Substitutions in a nanobody against a bacterial DUF4926 domain-containing protein: worked problems

The target is a DUF4926 domain-containing protein from bacteria.

Target sequence: MSYPKVYADFHNADLKGRLRLNCVGTMEDLSRLHIKLSDGQPLTLYSEELEVDGVVQYSDEESLWVALIDWDAIREVEEAVTYLHA

Starting nanobody, numbered sequentially along the chain: QVQLVESGGGSVQAGGSLRLSCAASGSISDFLAMAWFRQAPGKGREGVAVIGWTTRYADAVKGRFTISQDNAKNTLYLQMNSLKPEDTAMYYCAASRTPLGSILKILYKLIDYWGQGTQVTVSS

Modelled complex:
Amino acid sequence: MSYPKVYADFHNADLKGRLRLNCVGTMEDLSRLHIKLSDGQPLTLYSEELEVDGVVQYSDEESLWVALIDWDAIREVEEAVTYLHA
Amino acid sequence: QVQLVESGGGSVQAGGSLRLSCAASGSISDFLAMAWFRQAPGKGREGVAVIGWTTRYADAVKGRFTISQDNAKNTLYLQMNSLKPEDTAMYYCAASRTPLGSILKILYKLIDYWGQGTQVTVSS
């Protein structure tokens, strides 16, 4: 059993390297999965063939939710799997 | 919008040195990481060196190549010493708004801007 997979644009990071969870695809996945974001919540963030696990935080600086990730832990996955989850 | 322009490539005998430069049209302090990549004929583009939160090198170039920045001149450098024929490739300057990780295979997918490249040819 893995963490819920939610879209994030890996180019859309803040100055602390946290992925902003404000994309349309992110909101669609959250709605589909019935996820309400909260501090400390684990997610798997994906975009195309890339995935990484992250921890949700609220960014007071930008008044939006972000995911803290380990940039050294980004992994490449099969496109067929990514397609089926989108 | 950012443009990256490489220079300093050329032909050199094995054991020689070259210094590549990359001039940015915008401020390079706006990026979390910059990098040099290279591509030999018939091969994939591979990461050579990254500078950002950390400085990292491909195993094949450690101890021979040095990446550096001059923010006052918006310029990224790659000093290449003890050059070998296997260093022959097109060298590309790259910039990212992400910190870029250590997994060289996927780094190119996180690049926001690429230069057009400068050729380095090392003859034996």
């Amino acid at each position: 059993m893995s963490y819920p997979k939610v879209y994030a644009d890996f180019h859309n990071a803040d100055l602390k390297g946290r992925l902003r969870l404000n994309c349309v695809g992110t909101m669609e996945d959250l709605s589909r999965l019935h996820i309400k974001l909260s501090d400390g919540q684990p997610l798997t963030l994906y975009s195309e063939e890339l995935e990484v696990d992250g921890v949700v935080q609220y960014s007071d600086e930008e008044s939006l939710w972000v995911a803290l990730i380990d940039w050294d832990a980004i992994r490449e996955v099969e496109e067929a799997v990514t397609y089926l989850h989108a | 919008q950012v443009q990256l322009v490489e220079s300093g490539g050329g032909s050199v005998q094995a054991g020689g040195s070259l210094r590549l430069s990359c001039a940015a049209s915008g401020s390079i302090s706006d990026f979390l990481a910059m990098a040099w990549f290279r591509q030999a004929p018939g091969k994939g583009r591979e990461g050579v060196a990254v500078i950002g939160w950390t400085t990292r090198y491909a195993d094949a170039v450690k101890g021979r190549f040095t990446i550096s920045q001059d923010n006052a001149k918006n310029t990224l450098y790659l000093q290449m010493n003890s050059l070998k024929p296997e260093d022959t490739a097109m060298y590309y300057c790259a910039a990212s708004r992400t910190p870029l990780g250590s997994i060289l295979k996927i780094l190119y997918k996180l690049i926001d801007y690429w230069g057009q490249g400068t050729q380095v040819t090392v003859s034996s």

Every structure here is modelled, and every verdict on binding is a prediction drawn from the modelled interface, not a measurement.

Step 1. Problem: The template, meaning the best design so far, is the starting nanobody. Its Leu110, in CDR3, lies against the target's Phe10 and Trp71. What does L110Y do?
Solution: L110Y is predicted to bind more weakly than the template, which stays as it is. The model gives no reliable placement for Tyr110, so its new contacts can't be read. Tyrosine is also nonpolar over much of its surface, but it is bulkier and carries a hydroxyl, and the likely difficulty is fitting it where leucine sat.

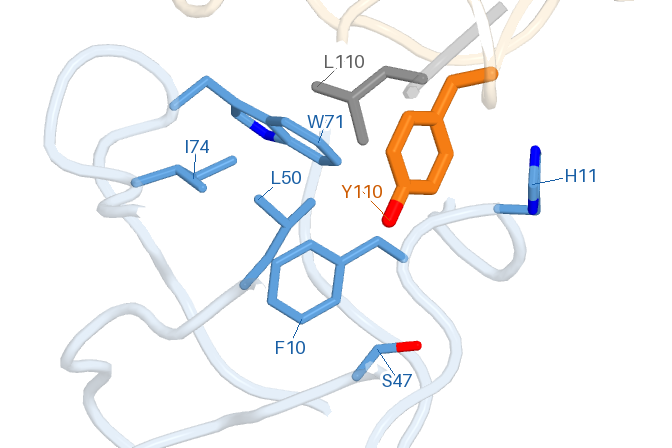
Close-up of L110Y, with the old side chain gray, the new one orange and target residues Phe10, His11, Ser47, Leu50, Trp71 and Ile74 blue. In every panel, a dashed line is a polar contact in that particular model; the description keeps to bonds found in a majority of the models.

Step 2. Problem: Gly101, in the binder's CDR3, has only slight contact with the target's Trp71 and Asp72. What follows from G101P?
Solution: This substitution is predicted to boost binding, and Pro101 joins the template. Its contacts hardly explain the gain, since proline touches the same two residues just as lightly. One possibility is that proline, far less flexible than glycine, helps hold the loop in a binding shape.

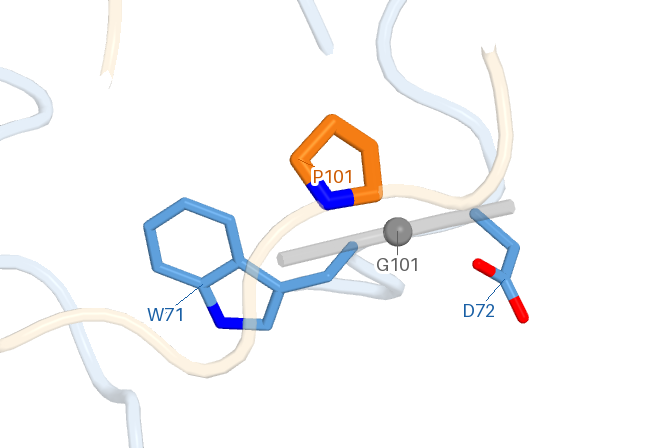
Close-up of G101P beside target residues Trp71 and Asp72.

Step 3. Problem: Leu110 of the binder still rests on the target's Phe10 and Trp71. How does the template respond to L110G?
Solution: Binding is predicted to diminish greatly, and the template is kept. No dependable position emerges for Gly110. Glycine has no side chain to offer, so the probable cause is the loss of leucine's nonpolar contact with the two aromatic residues.

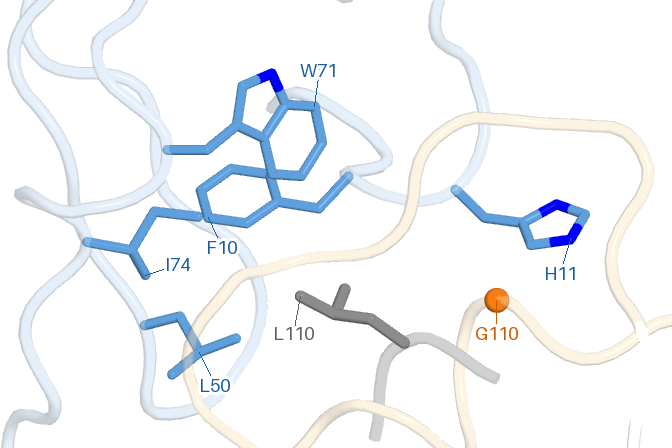
Close-up of L110G, with target residues Phe10, His11, Leu50, Trp71 and Ile74.

Step 4. Problem: Pro99, in CDR3, sits against Gly17 and Trp71 of the target. Consider P99I, which exchanges one nonpolar residue for another. Does binding change?
Solution: It does, and by a wide margin: P99I is predicted to bind far more weakly, so Pro99 stays. The modelled placement of Ile99 is too uncertain to interpret. Because isoleucine is nonpolar too, greasiness alone can't be what matters; proline's rigid ring may suit this turn of the loop better.

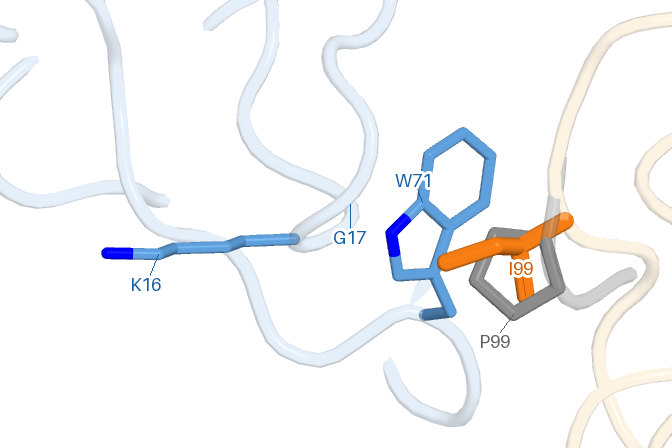
Close-up of P99I near target residues Lys16, Gly17 and Trp71.

Step 5. Problem: Two CDR3 residues change together, I106R + K109L. Ile106 touches the target's Leu50, Ile74 and Glu76. Lys109 contacts Glu49 and Leu50, forms salt bridges with Glu49 and Glu76, and has a backbone hydrogen bond to His11. What is the joint effect?
Solution: The pair is predicted to bind more tightly, and both substitutions enter the template. The binder shifts on the target. Arg106 now lies against Glu49 and makes a backbone hydrogen bond to Glu76, while Leu109 keeps the one to His11 and touches Glu48 and Leu50. Elsewhere, the binder's Arg56 gains a salt bridge with Asp72, Leu104 reaches Glu76, and Lys105 trades its salt bridge with Glu76 for a backbone hydrogen bond. A plausible reading is that positive charge suits the acidic edge and leucine suits Leu50, but the two effects can't be separated here.

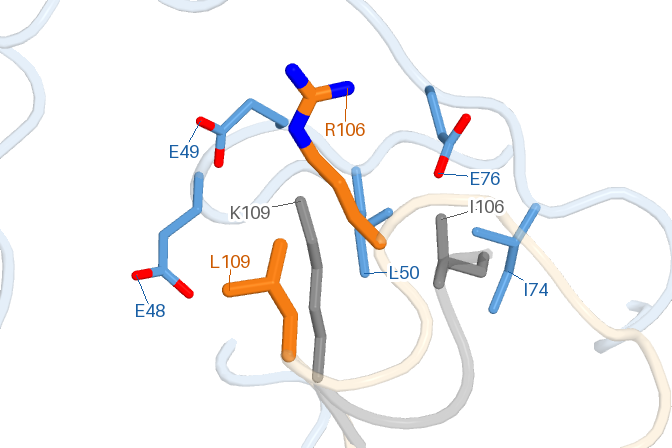
Close-up of I106R and K109L, with target residues Glu48, Glu49, Leu50, Ile74 and Glu76.

Step 6. Problem: In the shifted template, the binder's Leu110 contacts Phe10 and Leu50 of the target. What does L110T do?
Solution: L110T is predicted to diminish binding severely, and leucine remains. Thr110 has no trustworthy modelled position. Threonine is smaller and partly polar, so it probably fills this nonpolar spot poorly.

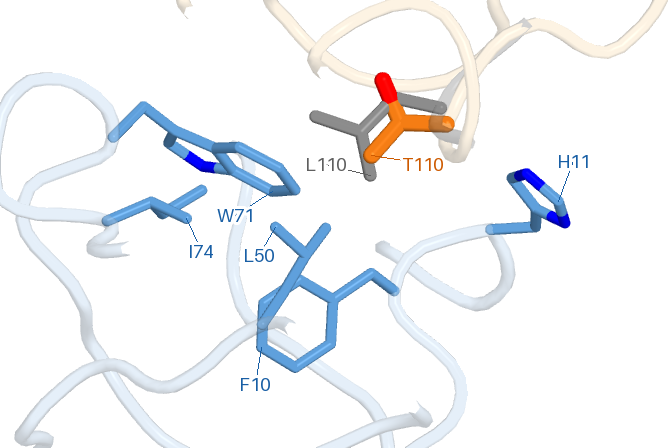
Close-up of L110T, with target residues Phe10, His11, Leu50, Trp71 and Ile74.

Step 7. Problem: Leu109, newly in the template, touches the target's Glu48 and Leu50 and has a backbone hydrogen bond to His11. What happens with L109G?
Solution: The result is predicted to bind far more weakly, and the template stands. The model can't settle where Gly109 goes. Removing the side chain takes away what leucine offered Leu50, which is the likeliest cause, though glycine's added flexibility could also contribute.

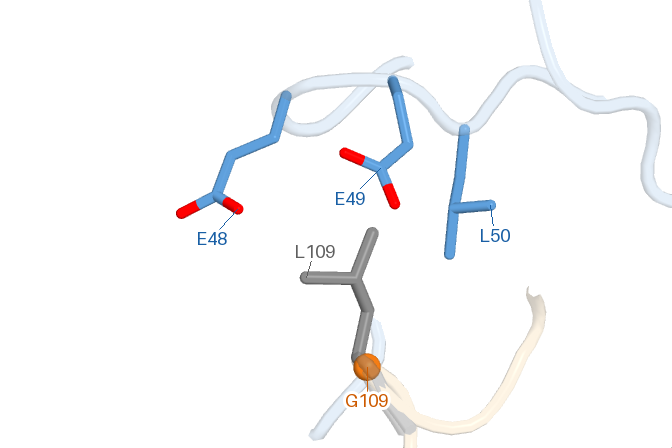
Close-up of L109G beside target residues Glu48, Glu49 and Leu50.

Step 8. Problem: Thr98, in CDR3, rests against the target's Trp71. T98Y brings a large aromatic side chain to the same place. Is it an improvement?
Solution: No; it is predicted to bind more weakly, and Thr98 stays. Yet Tyr98 gains contacts, touching His11, Ala13 and Trp71 and forming a side-chain hydrogen bond to the backbone of Ala13. The binder's Arg97 also bonds to the backbone of His11, and Leu110 reaches Ile74, while Trp53 loses its contact with Lys16. These contacts don't account for the drop; tyrosine's bulk may carry a cost they don't show.

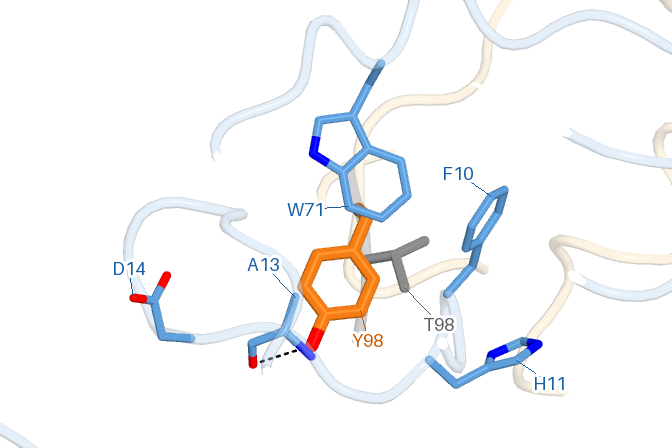
Close-up of T98Y, with target residues Phe10, His11, Ala13, Asp14 and Trp71.

Step 9. Problem: Arg106 of the binder lies against Glu49 and has a backbone hydrogen bond to Glu76. What is the effect of R106P?
Solution: Binding is predicted to fall steeply, so Arg106 is retained. Pro106 has little more than a graze against Leu50, and the hydrogen bond to Glu76 is gone. Neighbors suffer as well: Leu104 leaves Glu76, Lys105 loses its backbone hydrogen bond there, and Leu109 leaves Glu48. Proline is uncharged and restricts the backbone, and either property could plausibly disturb this stretch.

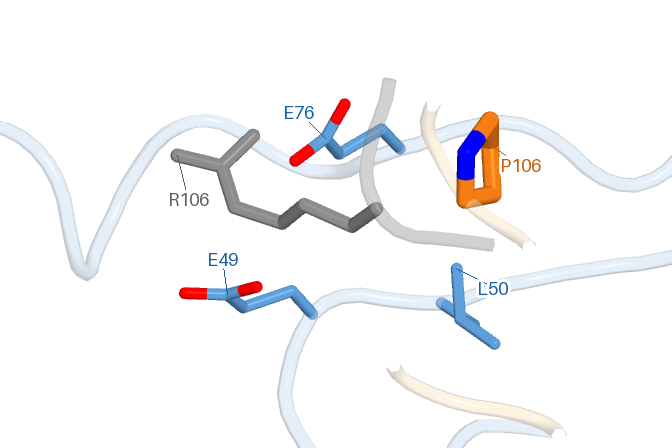
Close-up of R106P, with target residues Glu49, Leu50 and Glu76.

Step 10. Problem: Leu109 still touches the target's Glu48 and Leu50 and keeps its backbone hydrogen bond to His11. L109V makes the side chain slightly smaller but leaves it nonpolar. How much does that matter?
Solution: A great deal, by prediction: L109V binds much more weakly and is not adopted. Val109 keeps the hydrogen bond and Leu50 but loses Glu48, while the binder's Pro101 gains contact with Ile74. So modest a change in contacts doesn't fully explain so large a drop, though valine's shorter reach may be part of it.

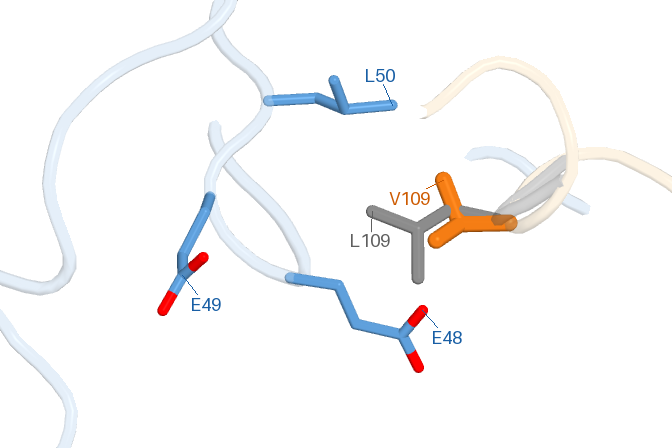
Close-up of L109V beside target residues Glu48, Glu49 and Leu50.

Step 11. Problem: Ile103, in CDR3, has no steady contact with the target, though Trp71 and Asp72 are nearby. What does I103N bring?
Solution: I103N is predicted to boost binding, and Asn103 becomes part of the template. Its side chain contacts Asp72 and hydrogen-bonds to that residue's backbone. Around it, Leu32 meets Leu15, Leu104 meets Leu50, and Arg106 forms a salt bridge with Glu76; in exchange, Arg56 loses its salt bridge with Asp72, Arg106 leaves Glu49 and Leu109 leaves Glu48. The probable advantage is that asparagine's polar side chain can hydrogen-bond where isoleucine's can't.

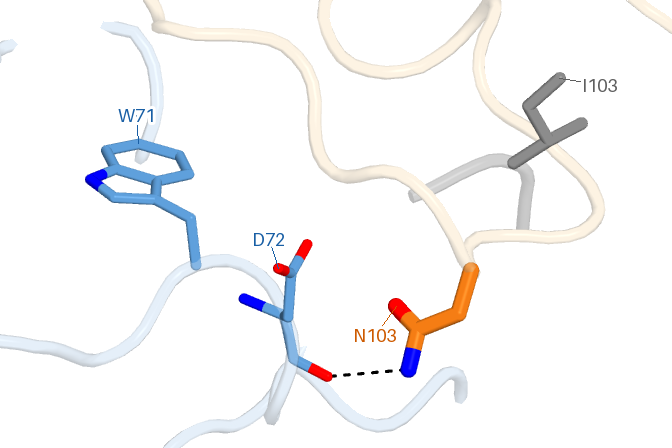
Close-up of I103N, with target residues Trp71 and Asp72.

Step 12. Problem: Leu104, in CDR3, now touches the target's Leu50, Ile74 and Glu76. What does L104V do?
Solution: It is predicted to diminish binding, and the template keeps Leu104. Val104 holds on to Ile74 and Glu76 but loses Leu50. Two gains elsewhere, a side-chain hydrogen bond from Asn103 to the backbone of Ile74 and contact between Arg106 and Glu49, don't make up for it. Valine is probably too short to fill the space leucine occupied.

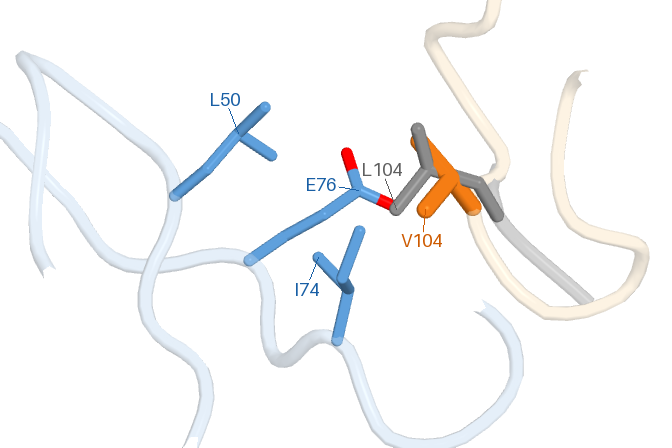
Close-up of L104V, with target residues Leu50, Ile74 and Glu76.

Step 13. Problem: At the same binder position, with the same three target contacts, consider L104G. What is the outcome?
Solution: L104G is predicted to bind far more weakly, and leucine again stays. Gly104 can't be placed with any assurance. Since glycine lacks a side chain altogether, the likely loss is the whole nonpolar contact with Leu50 and Ile74.

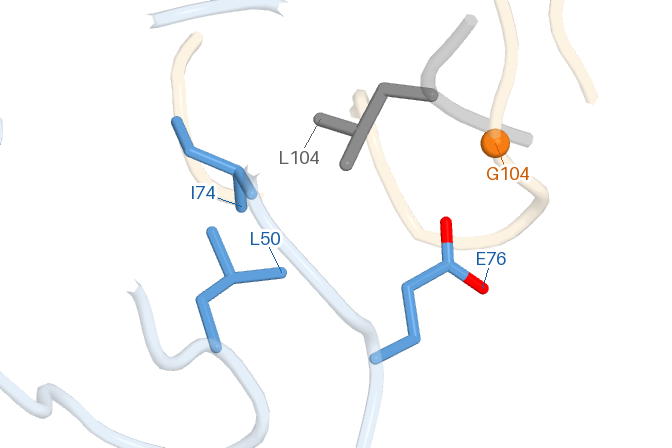
Close-up of L104G, with target residues Leu50, Ile74 and Glu76.

Step 14. Problem: Leu110 of the binder now contacts Leu50 and Trp71 of the target. L110I keeps the same atoms in a different branching pattern. Does the interface tolerate it?
Solution: Hardly: binding is predicted to drop sharply, and the template is unchanged. Ile110 still touches Trp71 but loses Leu50. Meanwhile Thr98 gains His11, and Asn103 adds a side-chain hydrogen bond to the backbone of Ile74. Size and polarity barely differ, so the side chain's shape is the likely issue.

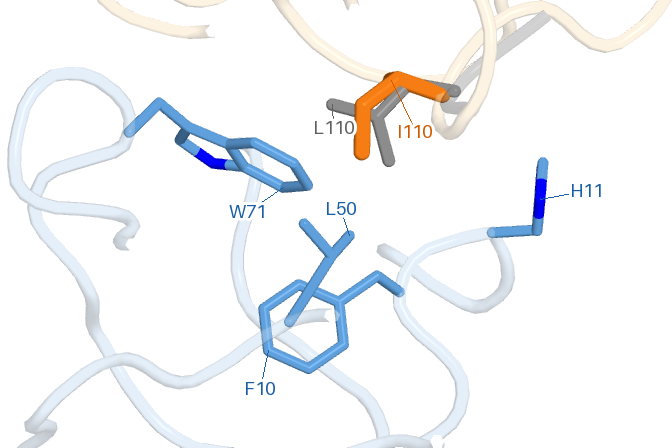
Close-up of L110I, with target residues Phe10, His11, Leu50 and Trp71.

Step 15. Problem: Two CDR3 residues change at once, S102Y + L110Y. Ser102 hydrogen-bonds to Asp72 through both its backbone and its side chain, and Leu110 touches Leu50 and Trp71. What does the pair do?
Solution: The pair is predicted to bind far more weakly, and neither substitution is kept. Neither tyrosine has a position that can be relied on. L110Y alone is also unfavorable in Step 1, on an earlier template, but S102Y is never tried alone, so its share is unknown. Crowding by two bulky side chains is a reasonable guess.

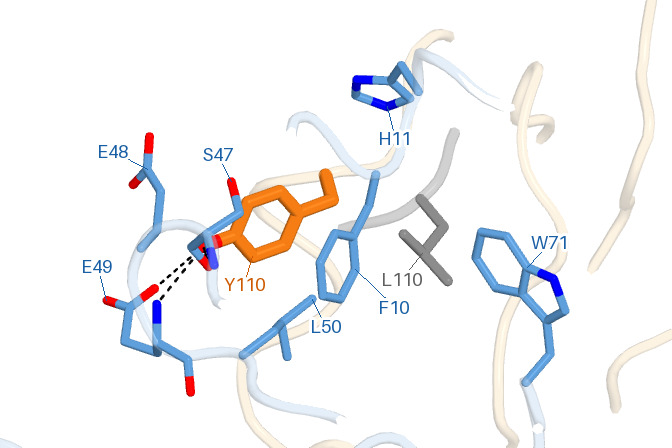
Close-up of L110Y, with target residues Phe10, His11, Ser47, Glu48, Glu49, Leu50 and Trp71.

Step 16. Problem: Thr98 of the binder rests against the target's Trp71. T98V leaves the size nearly the same but replaces the hydroxyl with a methyl group. What changes?
Solution: T98V is predicted to bind more tightly, and Val98 enters the template. It keeps Trp71 and adds contact with His11. A compact, fully nonpolar side chain probably suits the face of tryptophan better than threonine does.

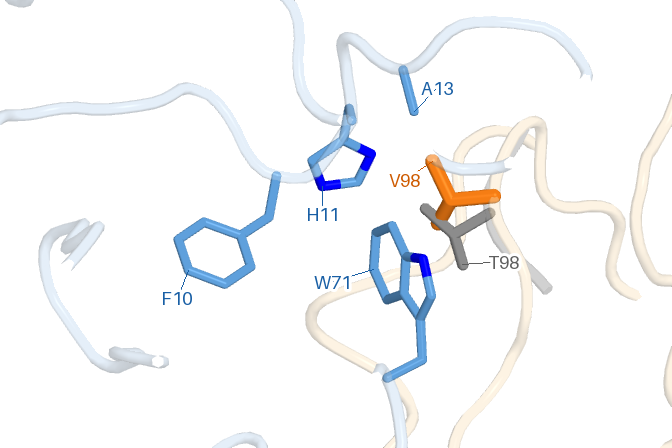
Close-up of T98V, with target residues Phe10, His11, Ala13 and Trp71.

The template after this step is the best design overall. It carries T98V, G101P, I103N, I106R and K109L, and is predicted to bind far more tightly than the starting nanobody, through an interface modelled with confidence.

Final sequence: QVQLVESGGGSVQAGGSLRLSCAASGSISDFLAMAWFRQAPGKGREGVAVIGWTTRYADAVKGRFTISQDNAKNTLYLQMNSLKPEDTAMYYCAASRVPLPSNLKRLYLLIDYWGQGTQVTVSS

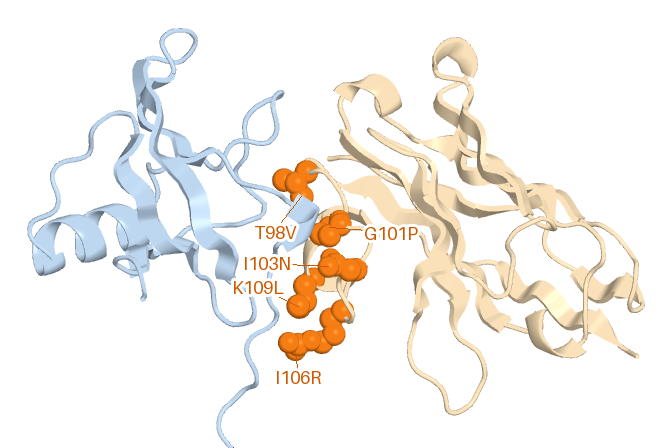
The whole final complex, with the target pale blue, the binder pale orange and the side chains that differ from the start shown as orange spheres.

What does this target want from a binder? The predictions favor a CDR3 that combines well-fitted nonpolar side chains with a few polar and charged ones.

Leucine is favored at 104, 109 and 110, around the target's Leu50, with Ile74 and Trp71 close by. Glycine does badly at all three positions, and valine falls short at 104 and 109. At 110, tyrosine, threonine and isoleucine also lose, so being nonpolar is not enough; shape counts too.

Around Trp71, position 98 favors small, nonpolar valine over threonine, while tyrosine does worse than threonine despite its extra contacts. Proline is favored over isoleucine at 99 and over glycine at 101, although contacts don't explain the gain at 101.

Near Asp72, asparagine at 103 supplies a useful side-chain hydrogen bond. Ser102 also bonds there and looks worth keeping, but it is tested only alongside L110Y.

Near Glu76, arginine at 106 offers matching charge and a backbone hydrogen bond, and proline there is strongly disfavored. Arginine's advantage over the original isoleucine is less certain, because it arrives together with K109L.

What to avoid, then, is trimming the leucines, putting bulk at 98 or 110, and judging a substitution by its number of contacts alone.